A nanobody against Na(+)-translocating NADH-quinone reductase subunit F

The nanobody covers a patch of Na(+)-translocating NADH-quinone reductase subunit F where largely hydrophobic strands lie beside a helix, bordered by loops and charged side chains. All structures and outcomes here are computed, so the rankings reflect predictions and not measured affinities.

Target sequence: MGEKLTKQELHNLAMNIVGKQLEADGYEFLGVNSKLKTDPQFVALKSKVLHFVIVRAVSYPQDAQAYDPVLMNVIKEHADKFEAKTYYAGVGLGHGSDYGKPVLKDEDYTLVYKGLQEIL

Starting nanobody: DVQLVESGGGLVQPGGSLRLSCVASGFTISKHLMGWVRQAPGKGLEWVSDISKSGYRLYADSVKGRFAISRDNAKNTLYLQMNRLKPEDTAVYYCARHSFTENMPGGPKIDIAGQGTQVTVSS

Co-folded model of the target and the binder:
């Protein structure tokens, strides 16, 4: 207890948060990929529309809604070949009480997640 | 107890066909995102195909049009029909269940509980 999360563990935590919300919102998963530096993290279906969802863990208090527009447009071009819509899901994660400290295993943490942002 | 038992592999010539089966126990396959992964000699795991809870299907580019995933919910069995097999399809094939863990840090997880089934495509 008290170990800091690795980059992969932070990514997995962010994916878990987004994935549970997607399930709660009626999305049905077709693909899930947690490997770092691989996108999308989710391929999900809702209302007969495919959704490519790109998840990023962002250190709170940095703006989790700010995404890399060049990268997201490259992903969107790929997704368009599948007639899929592309979404960014930024998840702000921070230490529970001291944002100068890392997120720790088995401890409370700060979470900011404001949902999907469509890449048009 | 989650168990996945793969079968149906074998030695075939290029252009041949095989049908893989995966019998699941300890859970209901129709309640999960299910799929197939494979491991070629000396390589890492490669995703092949998924079937969603409601039956939508997704394929890797390398197998699209040649492989067909399906399931029989009454038999709790997942299938992979493999047609027009190529030497590069040679691998051990595993069925897999996708899930999310609940504890901190948590995350998505792929359960590969079976021994796999060997597919060898060779002249």
């Amino acid at each position: 207890m008290g170990e800091k999360l690795t980059k992969q563990e932070l990514h997995n935590l962010a994916m878990n948060i987004v994935g549970k919300q997607l399930e709660a919102d009626g999305y049905e998963f077709l693909g899930v990929n947690s490997k770092l530096k691989t996108d999308p993290q989710f391929v999900a279906l809702k209302s007969k529309v495919l959704h490519f969802v790109i998840v990023r863990a962002v250190s709170y208090p940095q703006d989790a809604q700010a995404y890399d527009p060049v990268l997201m447009n490259v992903i969107k071009e790929h997704a368009d070949k599948f007639e899929a819509k592309t979404y960014y899901a930024g998840v702000g994660l921070g230490h529970g009480s001291d944002y100068g400290k890392p997120v720790l295993k088995d401890e409370d943490y700060t979470l900011v997640y404001k949902g999907l942002q469509e890449i048009l | 107890d989650v168990q996945l038992v793969e079968s149906g592999g074998g030695l075939v010539q290029p252009g041949g066909s095989l049908r893989l089966s995966c019998v699941a126990s300890g859970f209901t396959i129709s309640k999960h995102l299910m799929g197939w992964v494979r491991q070629a000699p000396g390589k890492g795991l490669e995703w092949v195909s998924d079937i969603s809870k409601s039956g939508y299907r997704l394929y890797a580019d390398s197998v699209k049009g040649r492989f067909a995933i399906s399931r029989d919910n009454a038999k709790n069995t997942l299938y992979l029909q493999m047609n027009r097999l190529k030497p590069e399809d040679t691998a051990v094939y595993y069925c897999a269940r996708h899930s999310f863990t609940e504890n901190m840090p948590g995350g998505p997880k792929i359960d590969i509980a079976g021994q796999g089934t060997q597919v060898t495509v060779s002249s």

Numbering runs sequentially along each chain, with no antibody scheme. At the start, binder L33, Y56 and L58 surround target L30, while binder S52, K53 and S54 hydrogen-bond to target E28. The long CDR3 loop lies along the helix. Each mutant is made from, and compared with, the best design so far, called the working design.

1. Y56→V, in the binder's CDR2 loop, ranks lower than the starting design. Tyrosine rests against target L30 and L45, whereas the mutant cannot be placed reliably. The shorter valine may, on its own, cover too little of these leucines.

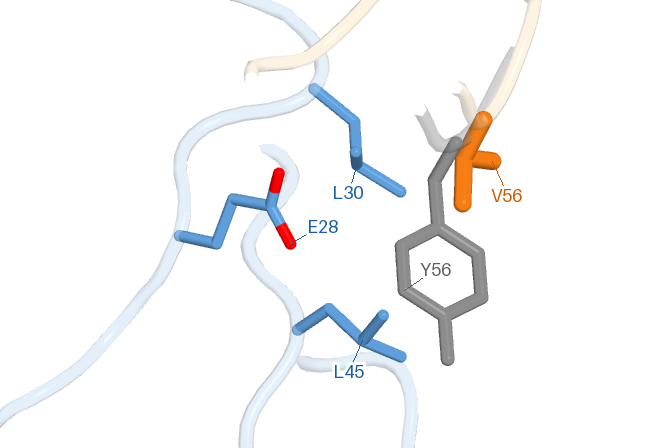
Y56→V near target E28, L30 and L45, with the old side chain gray, the new one orange and target residues blue. In every panel, a dashed line is a polar contact in that particular model; the text goes by what most predictions agree on, which may be fewer bonds.

2. F100→Y, in CDR3, decreases predicted affinity. Phenylalanine sits between helix and strands, against target N16, G19, F29 and F42. The mutant's position is uncertain, but burying a hydroxyl in this mostly nonpolar site could be costly.

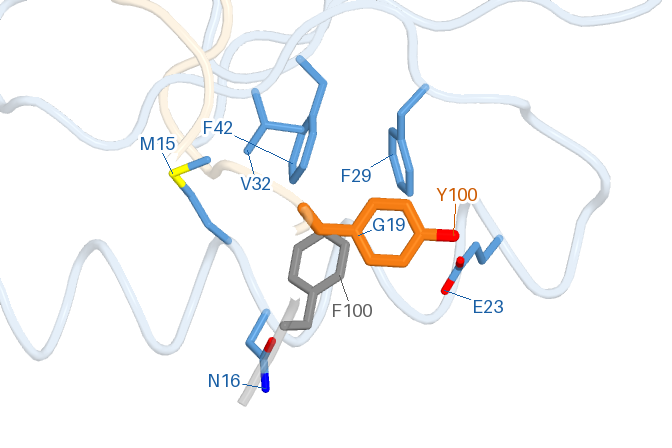
F100→Y laid onto the earlier pose, near target N16, G19, F29 and F42.

3. P105→F, further along CDR3, ranks lower. Proline contacts target L5 and E9, and no dependable binding arrangement emerges with phenylalanine. The larger ring may fit poorly, or the loop may need proline's backbone restraint.

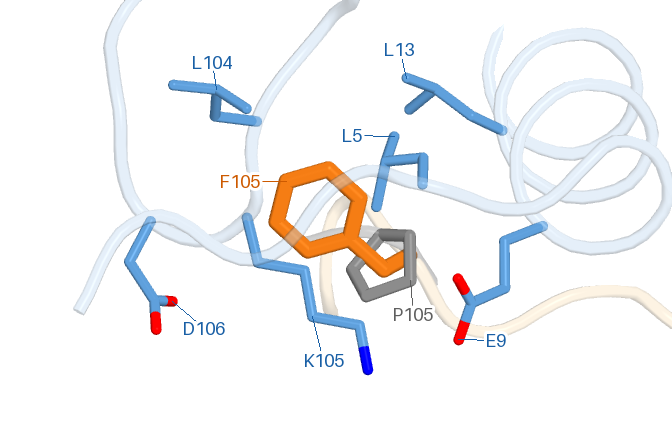
P105→F near target L5, E9 and L13.

4. With F100→L, predicted affinity decreases. The model no longer settles on a pose, leaving leucine's contacts unknown. Since leucine is also hydrophobic, the flat ring's fit against target F29 and F42 probably matters.

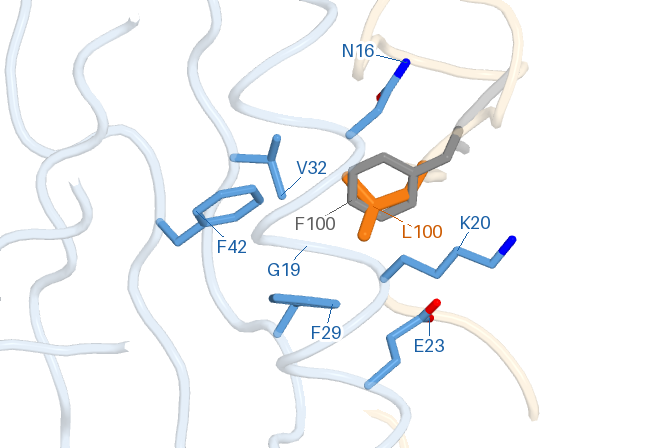
F100→L near target N16, F29 and F42.

5. Y56→V with T101→D ranks lower, so the starting sequence remains the working design. Binder T101 makes a backbone hydrogen bond with target N16, and Y56 covers target L30 and L45; neither replacement can be located with confidence. Aspartate does not rescue valine, though its own effect is unresolved.

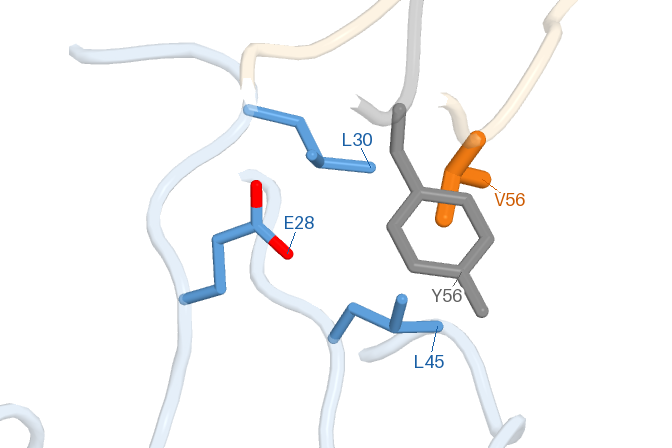
The Y56→V substitution of mutant 5, near target E28, L30 and L45.

6. Y56→V with R57→P ranks far higher and becomes the working design. Valine keeps target L30 but gives up L45, and binder F100 loses target G19. Proline only grazes target L30, where arginine had no stable partner, so contacts hardly explain the gain. Comparison with mutant 1 shows that proline makes the difference when valine is present, perhaps by holding CDR2 in a suitable shape. Its effect beside tyrosine is untested.

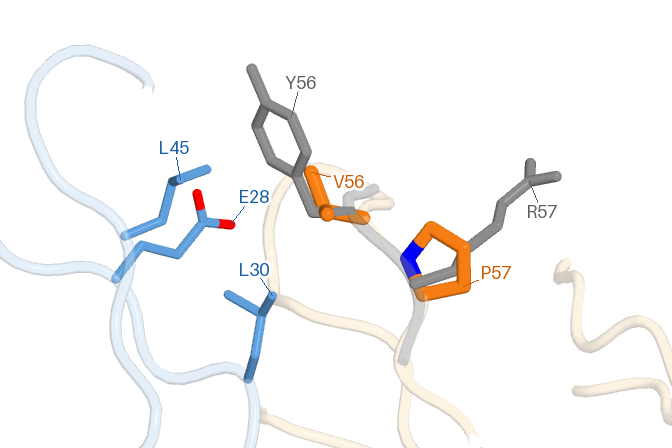
Y56→V and R57→P near target E28, L30 and L45.

7. F100→H sharply decreases predicted affinity. Phenylalanine's contacts with target N16, F29 and F42 give way to an uncertain placement. Histidine is flat too, but probably too small and polar for this site.

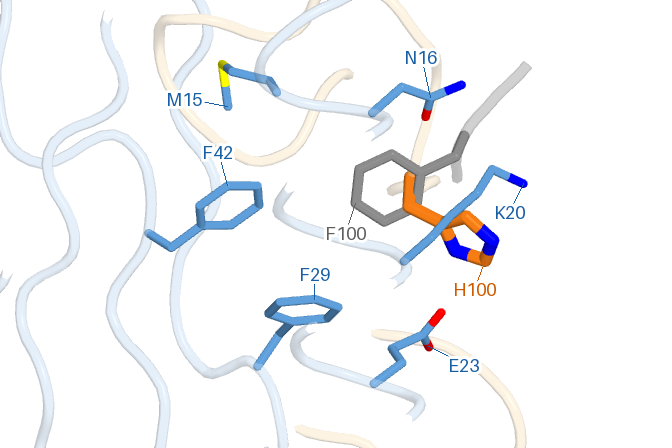
F100→H laid onto the earlier pose, near target N16, F29 and F42.

8. I29→F, in CDR1, ranks far lower. Neither residue touches the target consistently. Elsewhere, binder K53 loses its salt bridge to target E23, while binder F100 regains target G19. The bulkier ring may act indirectly by shifting neighbouring loops.

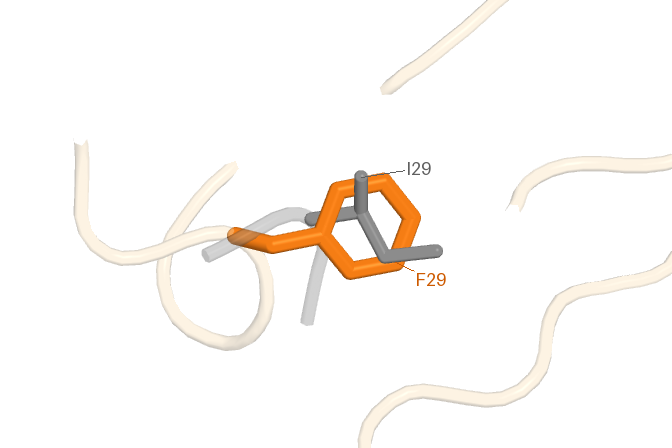
I29→F, with no target residue close enough to draw.

9. L58→V, at the end of CDR2, brings a large decrease in predicted affinity. Leucine spans target L30 and V43, but valine reaches only L30; binder M104 also loses target K105. Leucine's extra length seems necessary to cover the hydrophobic strands.

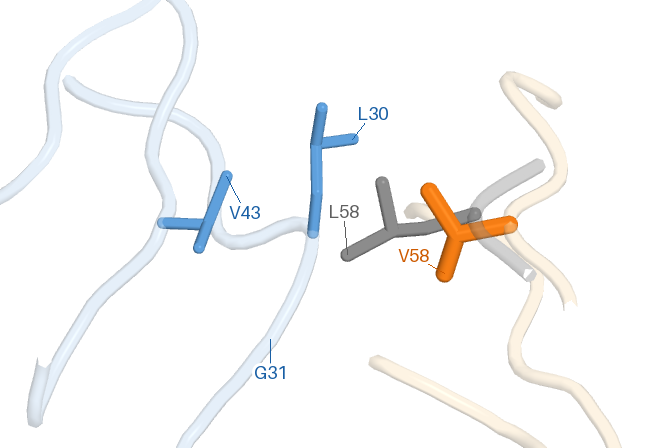
L58→V near target L30, G31 and V43.

10. L33→F, at the end of CDR1, ranks far lower. Leucine lies against the target strand at F29, L30 and G31, while the mutant finds no convincing orientation. A rigid ring may be too bulky for this close approach.

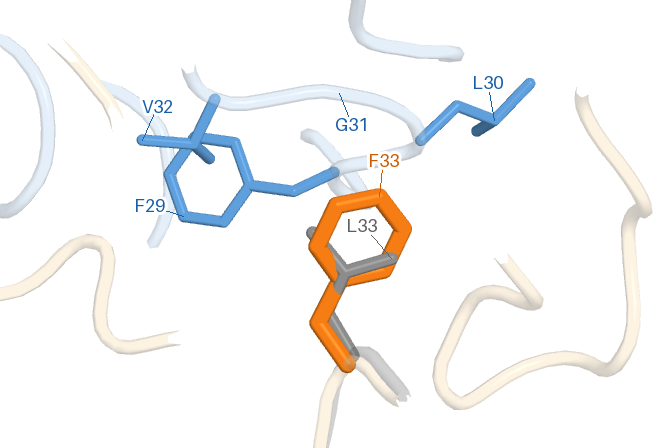
L33→F laid onto the earlier pose, near target F29, L30 and G31.

11. V56→I leaves predicted affinity about the same, and valine stays. Both side chains touch target L30, although binder L58 loses its own contact with that residue. The site appears to accommodate an extra carbon without net benefit.

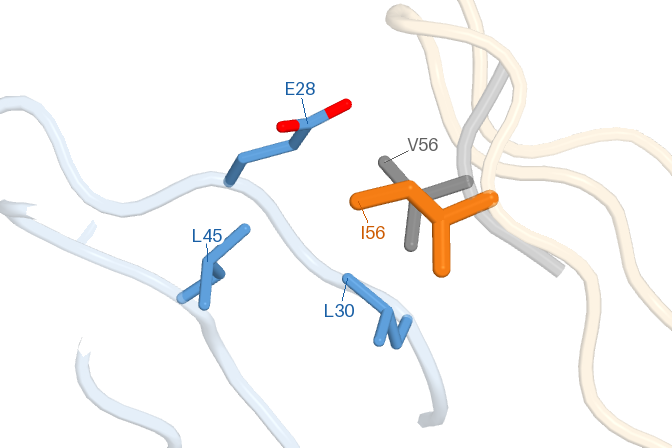
V56→I near target E28, L30 and L45.

12. F100→W ranks far lower. Phenylalanine fits against target N16, F29 and F42, but the tryptophan complex is poorly defined. Its double ring may overfill the space, which, alongside the tyrosine, leucine and histidine results, suggests a site selective for size, shape and polarity.

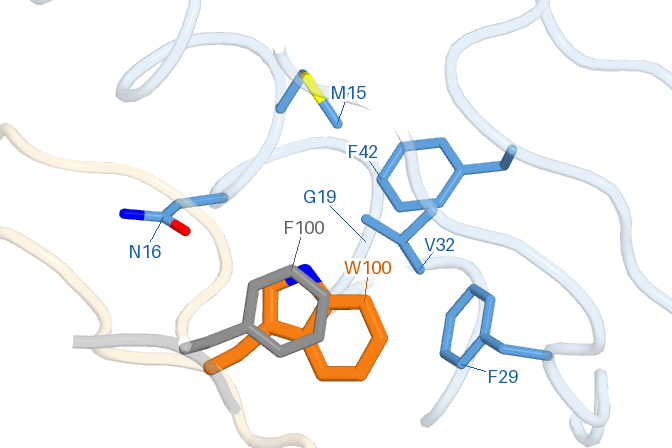
F100→W near target N16, F29, V32 and F42.

13. With S54→A, in CDR2, predicted affinity decreases greatly. Serine hydrogen-bonds to target E28 through both backbone and side chain, and the mutant has no trustworthy pose. Losing the hydroxyl likely deprives the carboxylate of an important partner.

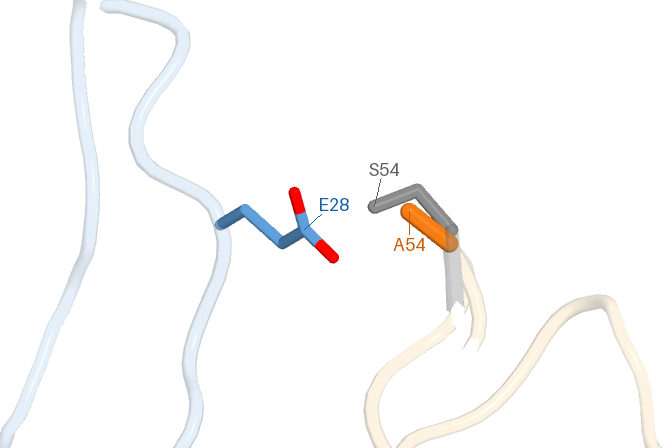
S54→A beside target E28.

14. S52→V with G107→S ranks far lower. Binder S52 hydrogen-bonds to target E28 and touches L30, while G107 in CDR3 brushes target N12 and N16. The new contacts cannot be assigned. Valine removes a hydroxyl and serine may crowd the loop, so either or both could be responsible.

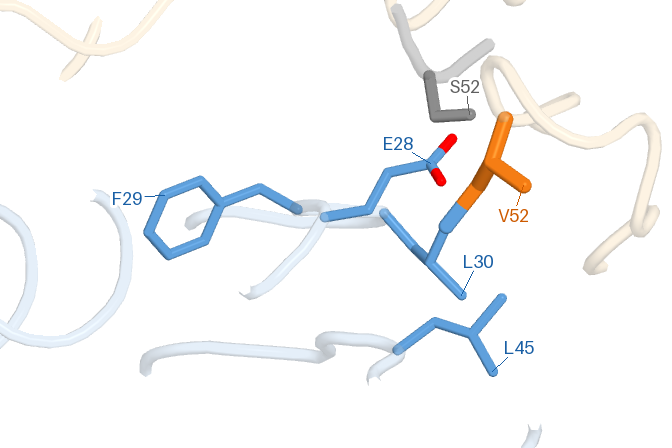
The S52→V substitution of mutant 14, near target E28, F29, L30 and L45.

15. N103→G, in CDR3, ranks higher and joins the working design. Neither residue has a lasting target contact. Nearby, however, binder M104 gains a backbone-to-backbone hydrogen bond with target D106 while losing contact with K105, and binder P108 reaches target S34. Glycine's backbone freedom may let the loop settle more favorably.

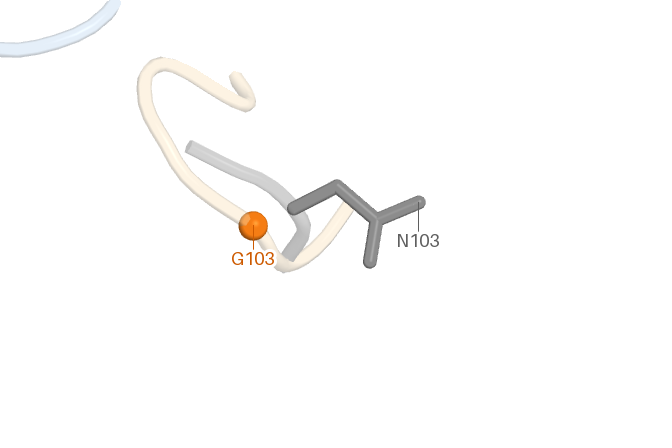
N103→G, with no target residue close enough to draw.

16. P105→Y decreases predicted affinity steeply. Proline nestles against target L5 and E9, whereas the mutant's binding geometry is unresolved. As with phenylalanine, an aromatic ring seems a poor replacement for a compact residue that constrains the loop.

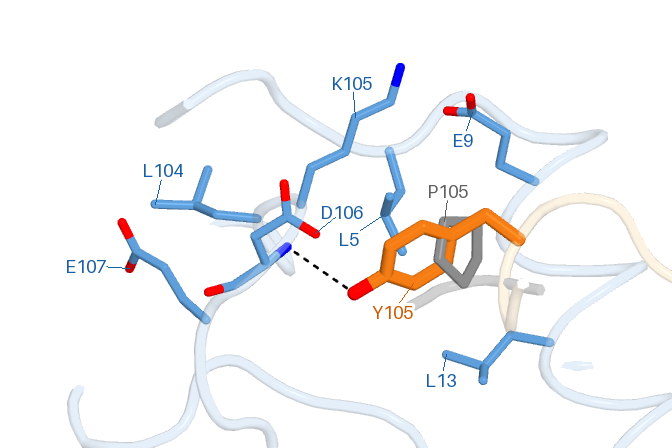
P105→Y near target L5, E9, L13 and D106.

17. L33→F with S54→G ranks far lower. The original residues cover target F29 to G31 and hydrogen-bond to target E28, respectively; the mutant cannot be positioned reliably. L33→F is already damaging alone, and glycine lacks a hydroxyl just as alanine does, but its share of the loss is unknown.

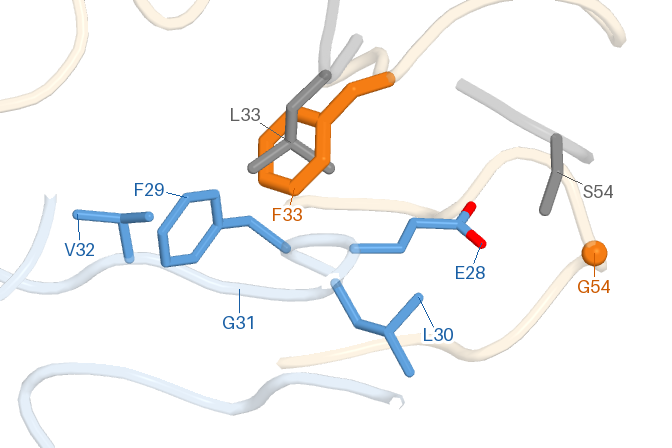
L33→F and S54→G near target E28, F29, L30 and G31.

The best design overall is mutant 15, which carries Y56→V, R57→P and N103→G. It ranks far higher than the start, and its interface is predicted with confidence.

Final nanobody: DVQLVESGGGLVQPGGSLRLSCVASGFTISKHLMGWVRQAPGKGLEWVSDISKSGVPLYADSVKGRFAISRDNAKNTLYLQMNRLKPEDTAVYYCARHSFTEGMPGGPKIDIAGQGTQVTVSS

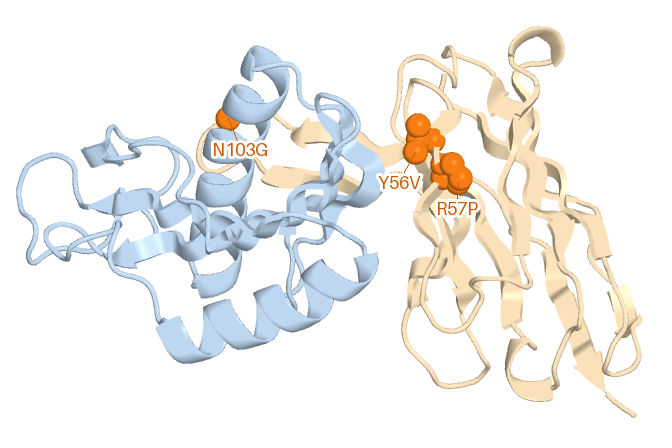
The final complex, with the target pale blue, the binder pale orange and side chains that differ from the start as orange spheres.

On the target's strands, the predictions favor aliphatic side chains of matched size: binder L33 against target F29 to G31, binder L58 reaching target V43, and valine or isoleucine at binder position 56, accompanied by P57. At the acidic rim, they favor the small hydrogen-bond donors S52 and S54 around target E28, with binder K53 pairing with target E23.

In CDR3, they favor phenylalanine at position 100, against target N16, F29, V32 and F42, next to the backbone hydrogen bond between binder T101 and target N16. Glycine suits position 103, while nonpolar binder residues cover the surface beyond: M104 on target L13, D106 and Y109, P105 on target L5 and E9, and P108 on target N12, M15, V32 and S34.

The predictions argue against aromatic substitutions at binder positions 29, 33 and 105, replacing F100, shortening L58, removing the S54 hydroxyl, or introducing V56 without P57. They favor preserving the closely fitted contacts and adjusting the neighbouring residues that probably shape the loops.